# A nanobody against a bacterial esterase, mutant by mutant

The target, a bacterial esterase: MPHVENDGVKIYYDSYGEGVPIVFLHPFSTNGGIWYFQTFPFAQTNHVIVIDHRGHGRSDKPATGYSIMEHADDVVAVLDALKVDRAVFVGNSIGGMIAMQLNLDHPQRVIGNLILSSGTGLGEGMPPEAGAAFQNDYIGAFGGLLEGAVSARSKRERPEILAVMKAHFSVPSNFPKHVFDAATADPNGVFAWNIKDRLSSIQAPTLVVAGEEDLATTVANNQLLADNIPGAELRVIKDVGHFYQLERPSEFNELLRGFVARVAREASLVS

The starting nanobody: QVQLQESGGGLVQPGGSLRLSCAASGTTLKYHVTGWYRQAPGKERELVASINPLGRTYYAESVEGRFTISRDNVKNTLYLQMNSLKPEDTAMYYCRDFNTDSWGQGTQVTVSS

This is the structural model for those sequences.
């Protein structure tokens, strides 16, 4: 199984196809399988790289070290092992945070960013009693969050999405409690990480995409990113929640293909 | 069967306060994304505030700093504390459970100038 080791942590990745590299970065509590509808269609025209974050899926699950910075370093380790100089990054939620941090630390590695349903400073305003509910039933709380983050239309027309997410992502074998505890408590982790004042340093072409019905990371969360990243564009998608790539895969794939083609031309990688 | 019952609306002068309540049965609010919408005459419903199972809250720009959403998991009740009320806050206010796509009947808030 393809792994790369970064500071003693084994990071699982899949690599398919040839062409302009695209790195897919999954949301918190999921794994690379969330990109099922993107992986093989894009592998026909691109070098597709799908990473399981530390603490998730087939990657190692250390007791500590869940900063967004450490996640970004893992991505660089994967690129180095594959001898990939630059890539387009597609990041959903925490995956978008990882992509943005990578833009700050390694701007030379970035062709462009598609930031799907993400934000910065997401832990602000969390009440203490909500934290207690977490400690008692993190699977139930996260299952409810994920279900509530799928659009009403998707729940009606594609109810299998919720069943798949609960069966494959919201389980301790994919995402154990000690990882949840360590990641949510990390002062630079998924909730506390905040680069609002550094978003203007992101120079690579960036497309921010938000689901109209996403209440895990709202349109306002994504608007803040688009307003502060120079030249970034915001697309708000009607009848979509937090998981556009699953909820409307054909529409998402068309949007992504157009973005990849544009940023590859701008970087003189295709004619 | 999910039922959501709003209460606490009424007539208030500008600068005043109200607290809306939404009592839920047939569902458990602590595991759900829930929120408050409002609808003024002749306008579409708009999301005013929401809270998720993780306790994270979101507010419309027009109410941020003045309204506070909260949840009492023991009483299975969602609240909206509305301070510094303005005439433009006049609307029917609705409670929604996003997980079940359920709505309450609404409670009227009127801020007279």
């Amino acid at each position: 199984m393809p792994h790369v080791e970064n500071d003693g942590v084994k990071i699982y990745y899949d690599s398919y196809g040839e062409g302009v590299p695209i790195v897919f970065l999954h949301p918190f509590s999921t794994n690379g399988g969330i990109w099922y509808f993107q992986t093989f269609p894009f592998a026909q025209t691109n070098h597709v790289i799908v990473i399981d974050h530390r603490g998730h899926g087939r990657s190692d699950k250390p007791a500590t070290g869940y900063s967004i910075m450490e996640h970004a370093d893992d991505v660089v380790a994967v690129l180095d092992a594959l001898k990939v100089d630059r890539a387009v990054f597609v990041g959903n939620s925490i995956g978008g945070m990882i992509a943005m941090q990578l833009n700050l630390d390694h701007p030379q590695r970035v062709i462009g960013n598609l930031i799907l349903s993400s934000g910065t400073g997401l832990g602000e305003g969390m009440p203490p009693e909500a934290g207690a509910a977490f400690q008692n039933d993190y699977i139930g709380a996260f299952g409810g969050l994920l279900e509530g983050a799928v659009s009403a239309r998707s729940k009606r027309e594609r109810p299998e999405i919720l069943a798949v997410m609960k069966a494959h992502f919201s389980v301790p074998s994919n995402f154990p409690k000690h990882v949840f505890d360590a990641a949510t408590a990390d002062p630079n982790g998924v909730f506390a990480w905040n680069i609002k004042d550094r978003l203007s340093s992101i120079q690579a072409p960036t497309l921010v995409v938000a689901g109209e019905e996403d209440l895990a990371t709202t349109v306002a969360n994504n608007q803040l990113l688009a307003d502060n990243i120079p030249g970034a564009e915001l697309r708000v998608i009607k009848d979509v929640g937090h998981f556009y790539q699953l909820e409307r895969p054909s529409e998402f794939n068309e949007l992504l293909r157009g973005f990849v083609a544009r940023v590859a031309r701008e970087a003189s990688l295709v004619s | 069967q999910v039922q959501l019952q709003e209460s606490g609306g009424g007539l208030v002068q500008p600068g005043g306060s109200l607290r809306l309540s939404c009592a839920a049965s047939g569902t458990t609010l602590k595991y759900h994304v829930t929120g408050w919408y409002r609808q003024a005459p002749g306008k579409e419903r708009e999301l005013v505030a929401s809270i998720n199972p993780l306790g994270r809250t979101y507010y419309a720009e027009s109410v941020e700093g003045r309204f506070t959403i909260s949840r009492d998991n023991v009483k299975n009740t969602l609240y909206l504390q509305m301070n510094s009320l303005k005439p433009e806050d006049t609307a029917m206010y609705y409670c929604r459970d996003f997980n079940t796509d359920s709505w309450g009947q609404g409670t009227q808030v009127t801020v007279s100038s």

The site spans a helical stretch around target F134 and L145, plus loops around target L122 and L215. Numbering runs sequentially along each chain, not by an antibody scheme. All structures and binding effects here come from computation, not experiment. Each mutant is made from the current lead, initially the starting nanobody, and compared with it.

## CDR3 and the tip of CDR2

Q: Binder N99 hydrogen-bonds to the backbone of target G144 and rests against E147. Would N to S at position 99 likely compromise the binder's hold?

A: Yes, the predicted loss is large. No reliable pose emerges, but serine may be too short to make those contacts.

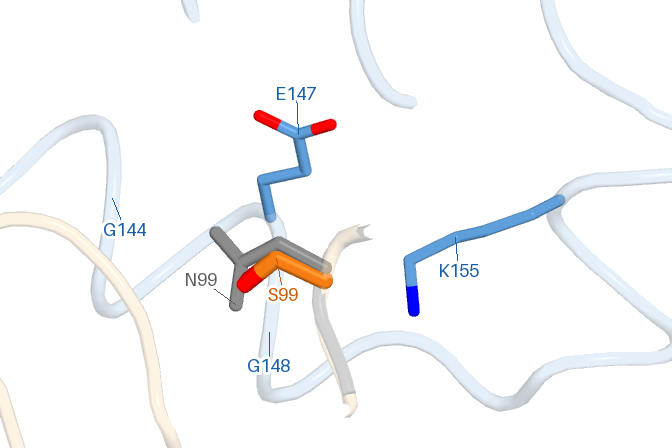
N to S at position 99, overlaid on the lead's pose, with the old side chain gray, the new one orange, and target G144, E147 and K155 blue. Each close-up shows one of several predicted models, with close polar atoms joined by dashes; the text follows the consensus of the predictions, so the two can differ.

Q: Binder L54 nestles among target F134, F142, L145 and F191, while binder G55 grazes target P127 and A130. Do L to W at position 54 and G to N at position 55 leave binding better or worse?

A: Far worse, by prediction, with no dependable pose. Tryptophan may overfill this hydrophobic patch, though either mutation could be responsible.

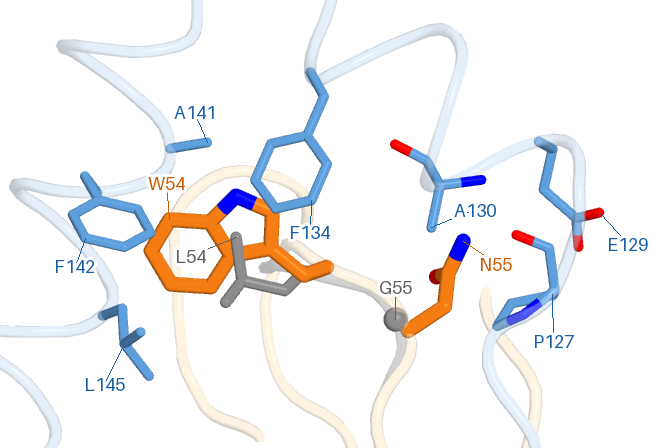
L to W at position 54 and G to N at position 55, overlaid on the lead's pose near target P127, F134 and L145.

Q: Binder F98 leans on target L215. Does F to Y at position 98 weaken binding?

A: No, it strengthens predicted binding, and this mutant becomes the current lead. Y98 keeps that contact and gains a backbone hydrogen bond to target K155, while binder L54 reaches target F180. The new bond doesn't use tyrosine's hydroxyl, so a shift in seating may explain the gain.

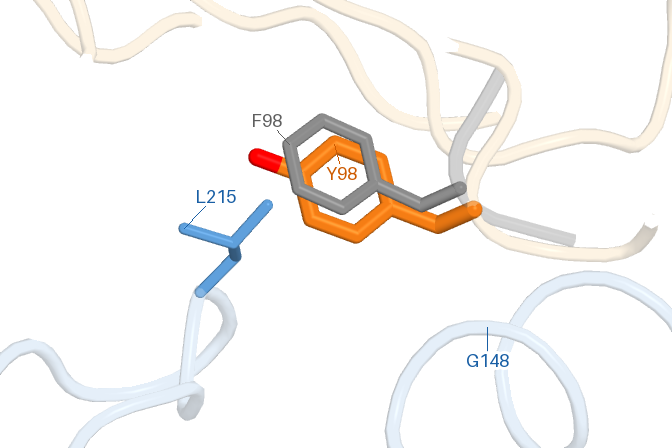
F to Y at position 98, beside target G148 and L215.

Q: Binder H32 has no consistent target contact, and P53 sits against target L145. Is a mutant with H to S at position 32 and P to F at position 53 likely to gain or lose affinity?

A: It is predicted to lose a great deal. Its placement is uncertain, and this pair alone cannot separate the two effects.

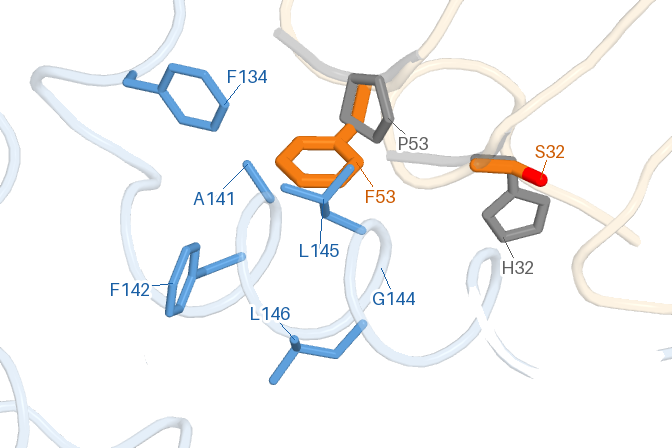
H to S at position 32 and P to F at position 53, overlaid on the lead's pose near target F134 and L145.

Q: Binder R96 brushes target A152 and E213, while binder Y98 engages target K155 and L215. Would R to L at position 96 and Y to W at position 98 compromise the hold?

A: Yes, severely in the model, which finds no convincing pose. Either the lost charge or the larger ring could be responsible.

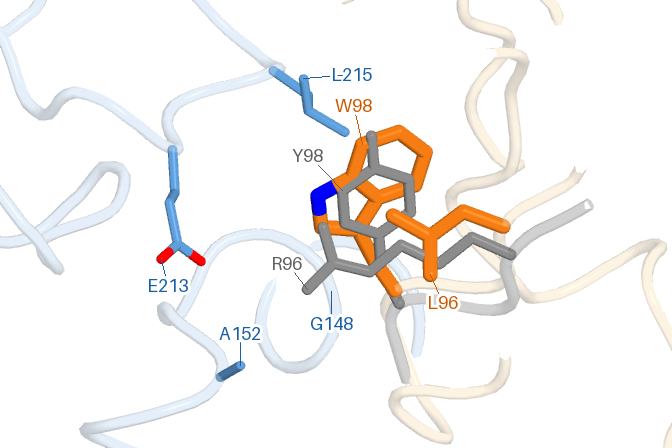
R to L at position 96 and Y to W at position 98, near target A152, E213 and L215.

Q: Binder P53 touches target L145. Does P to F at position 53, on its own, leave binding better or worse?

A: Predicted binding is far worse, with no trustworthy pose, so this mutation needs no help from position 32 to do harm. Proline's compact, rigid ring may set the CDR2 turn.

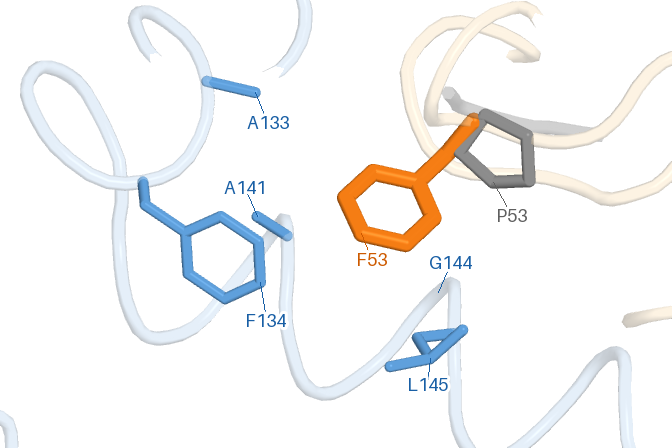
P to F at position 53, near target A141, G144 and L145.

## Along CDR2

Q: Binder R56 hydrogen-bonds to the backbone of target L122 and E124 and lies against F191. Binder Y58 meets target T218. Do R to T at position 56 and Y to W at position 58 weaken binding?

A: Yes, computed binding falls sharply. W58 still meets target T218, and binder R96 gains a salt bridge to target E213, but T56 only skims target M126 and P127. Losing arginine's hydrogen bonds is a plausible cause, though it isn't isolated here.

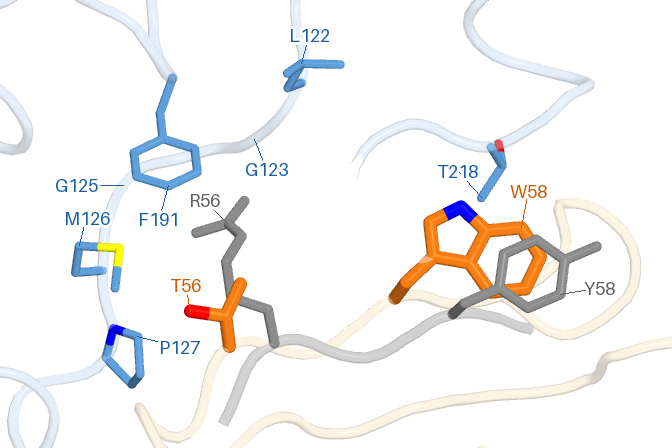
R to T at position 56 and Y to W at position 58, near target L122, M126, F191 and T218.

Q: Binder L54 contacts target F134, L145 and F180. Is L to F at position 54 likely to gain or lose affinity?

A: It is predicted to lose affinity. The ring adds target M126, A141 and F142 to those contacts, but binder R56 loses target F191. The extra bulk may displace its neighbours, so touching more need not mean fitting better.

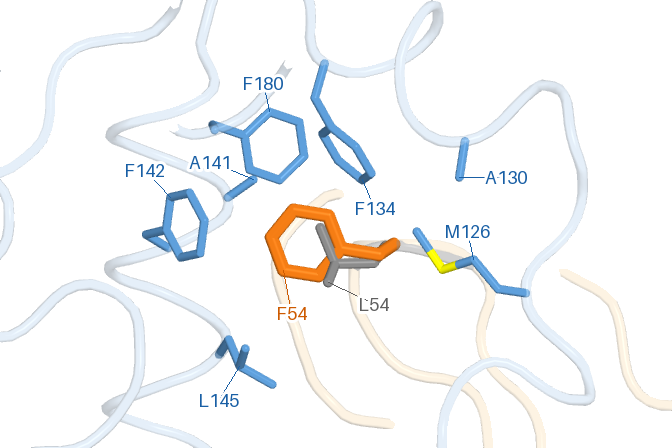
L to F at position 54, among target M126, F134, L145 and F180.

Q: Binder L54 occupies that same patch, and Y98 adjoins target K155 and L215. Would L to V at position 54 and Y to D at position 98 compromise the hold?

A: Yes, a large loss is expected, and the pose is unresolved. Valine may fall short of the patch, and charged aspartate seems a poor partner for target L215.

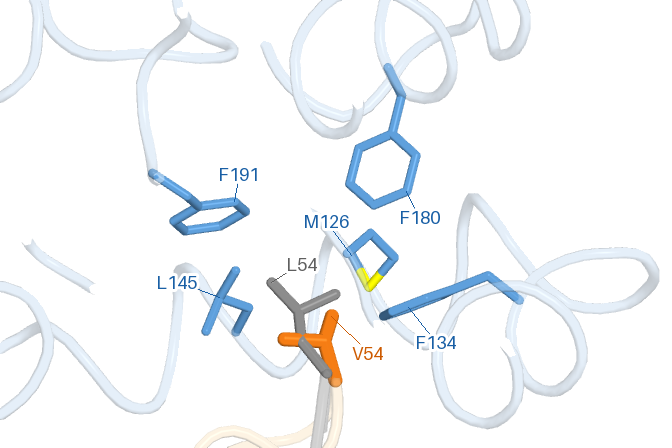
L to V at position 54, overlaid on the lead's pose among target F134, L145 and F180.

## Beside the target's helices

Q: Binder D101 makes only glancing contact with target A152. Does D to N at position 101 leave binding better or worse?

A: Far worse in the prediction, with no reliable pose. The contacts don't explain this, though the charge might help shape CDR3.

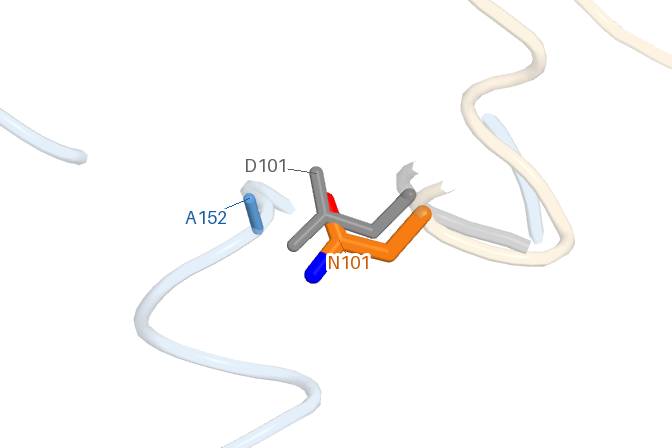
D to N at position 101, beside target A152.

Q: In CDR1, binder Y31 hydrogen-bonds to target D137 and lies across D137, G140 and A141. Does Y to G at position 31 weaken binding?

A: Yes, modelled binding drops steeply, and no clear pose remains. Glycine removes the ring and adds flexibility, probably leaving this surface uncovered.

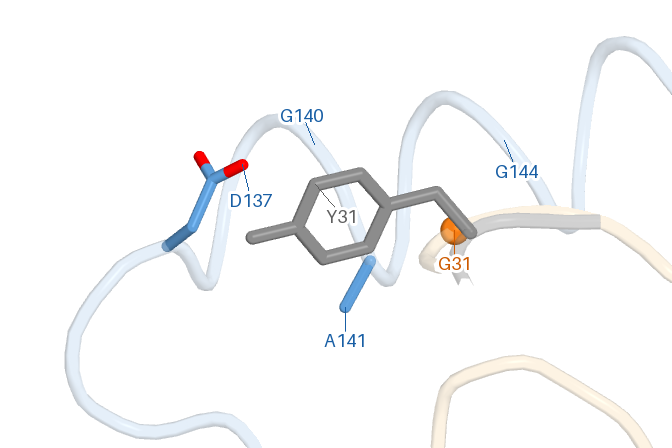
Y to G at position 31, near target D137, G140 and A141.

## CDR2 and its neighbours

Q: Binder R56 bonds to the target backbone at L122 and E124 and touches F191. Is R to I at position 56 likely to gain or lose affinity?

A: A large loss is predicted, without a settled pose. Isoleucine, like threonine earlier, probably cannot replace arginine's long reach to backbone oxygens.

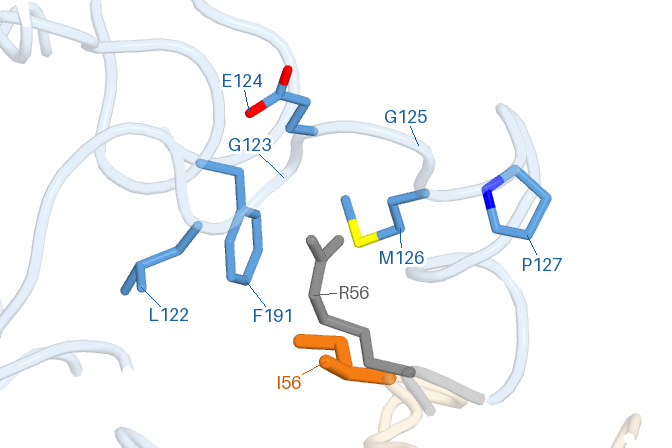
R to I at position 56, near target L122, E124 and F191.

Q: Binder V33 rests on target G148 and L215, while binder G55 has no steady partner. Would V to S at position 33 and G to L at position 55 compromise the hold?

A: Unlikely; the predicted hold tightens, and both mutations join Y98 in the current lead. S33 retains only faint contact, but L55 settles against target P127 and E129. Binder S50 now meets target L215, and binder R56 trades target F191 for M126 and a hydrogen bond to the A216 backbone. Leucine may fill unused space, though neither mutation can take sole credit.

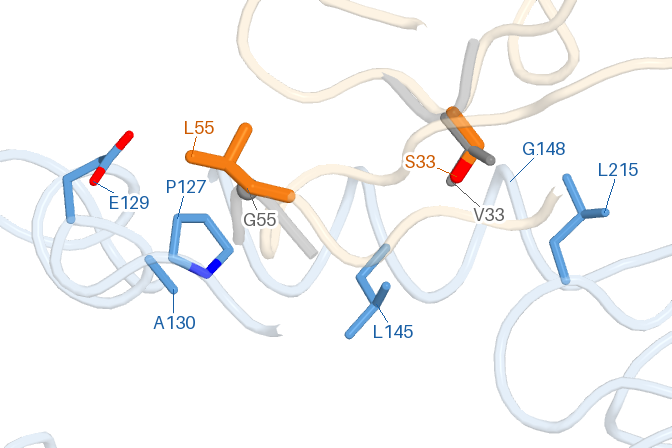
V to S at position 33 and G to L at position 55, near target P127, E129, G148 and L215.

Q: Binder N52 lies against target L145. Does N to P at position 52 leave binding better or worse?

A: Much worse, as computed, and the pose is uncertain. A second proline beside binder P53 may distort the turn.

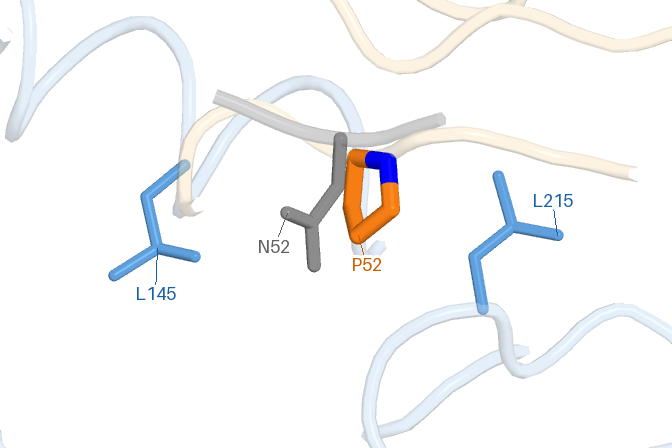
N to P at position 52, near target L145 and L215.

Q: Binder S50 contacts target L215, and binder Y58 contacts target T218. Do S to T at position 50 and Y to T at position 58 weaken binding?

A: No, they strengthen predicted binding, making this mutant the current lead. T58 keeps target T218, while T50 only grazes target L215. These contacts don't explain the gain.

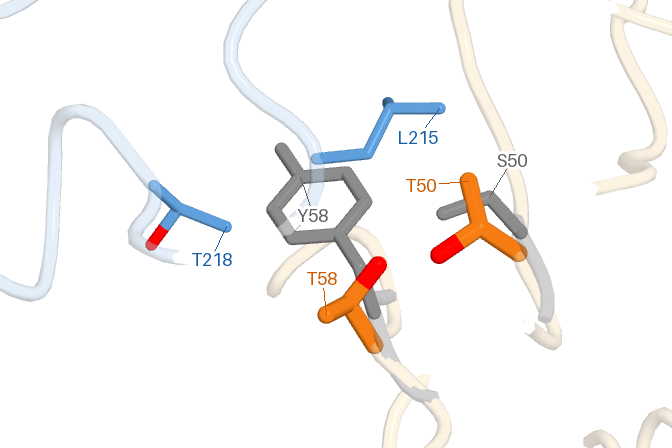
S to T at position 50 and Y to T at position 58, beside target L215 and T218.

## The whole interface

The best design carries S33, T50, L55, T58 and Y98: QVQLQESGGGLVQPGGSLRLSCAASGTTLKYHSTGWYRQAPGKERELVATINPLLRTTYAESVEGRFTISRDNVKNTLYLQMNSLKPEDTAMYYCRDYNTDSWGQGTQVTVSS

It is predicted to bind far better than the starting nanobody, with moderate confidence in the modelled interface.

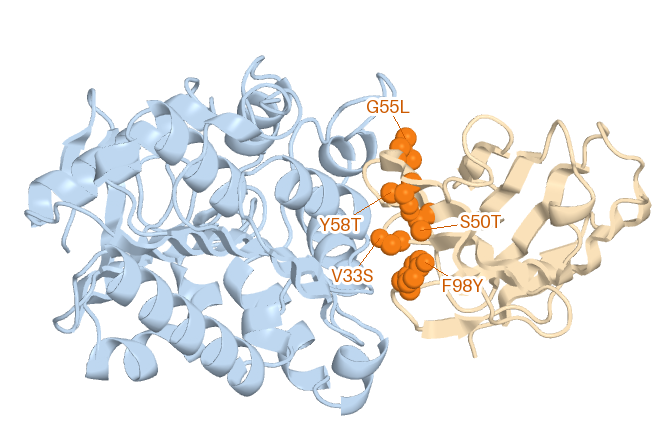
The final complex, with the target pale blue, the binder pale orange and the changed side chains as orange spheres.

The predictions favor a binder centred on CDR2. It has N52 and a compact P53 against target L145, a medium-sized hydrophobic L54 among target F134, L145 and F180, and a long hydrogen-bond donor, R56, reaching target N221 and the backbone of L122 and A216. In the other loops, they favor tyrosine at binder position 31 over target D137, tyrosine at 98 against target L215, and a polar N99 bonding to target G144 and E147.

Binder S33 with L55, and T50 with T58, are supported only as pairs. The predictions argue against aromatic bulk at binder positions 53 and 54, proline at 52, shorter side chains at 31, 56 and 99, and neutralizing D101, however little of the target it touches.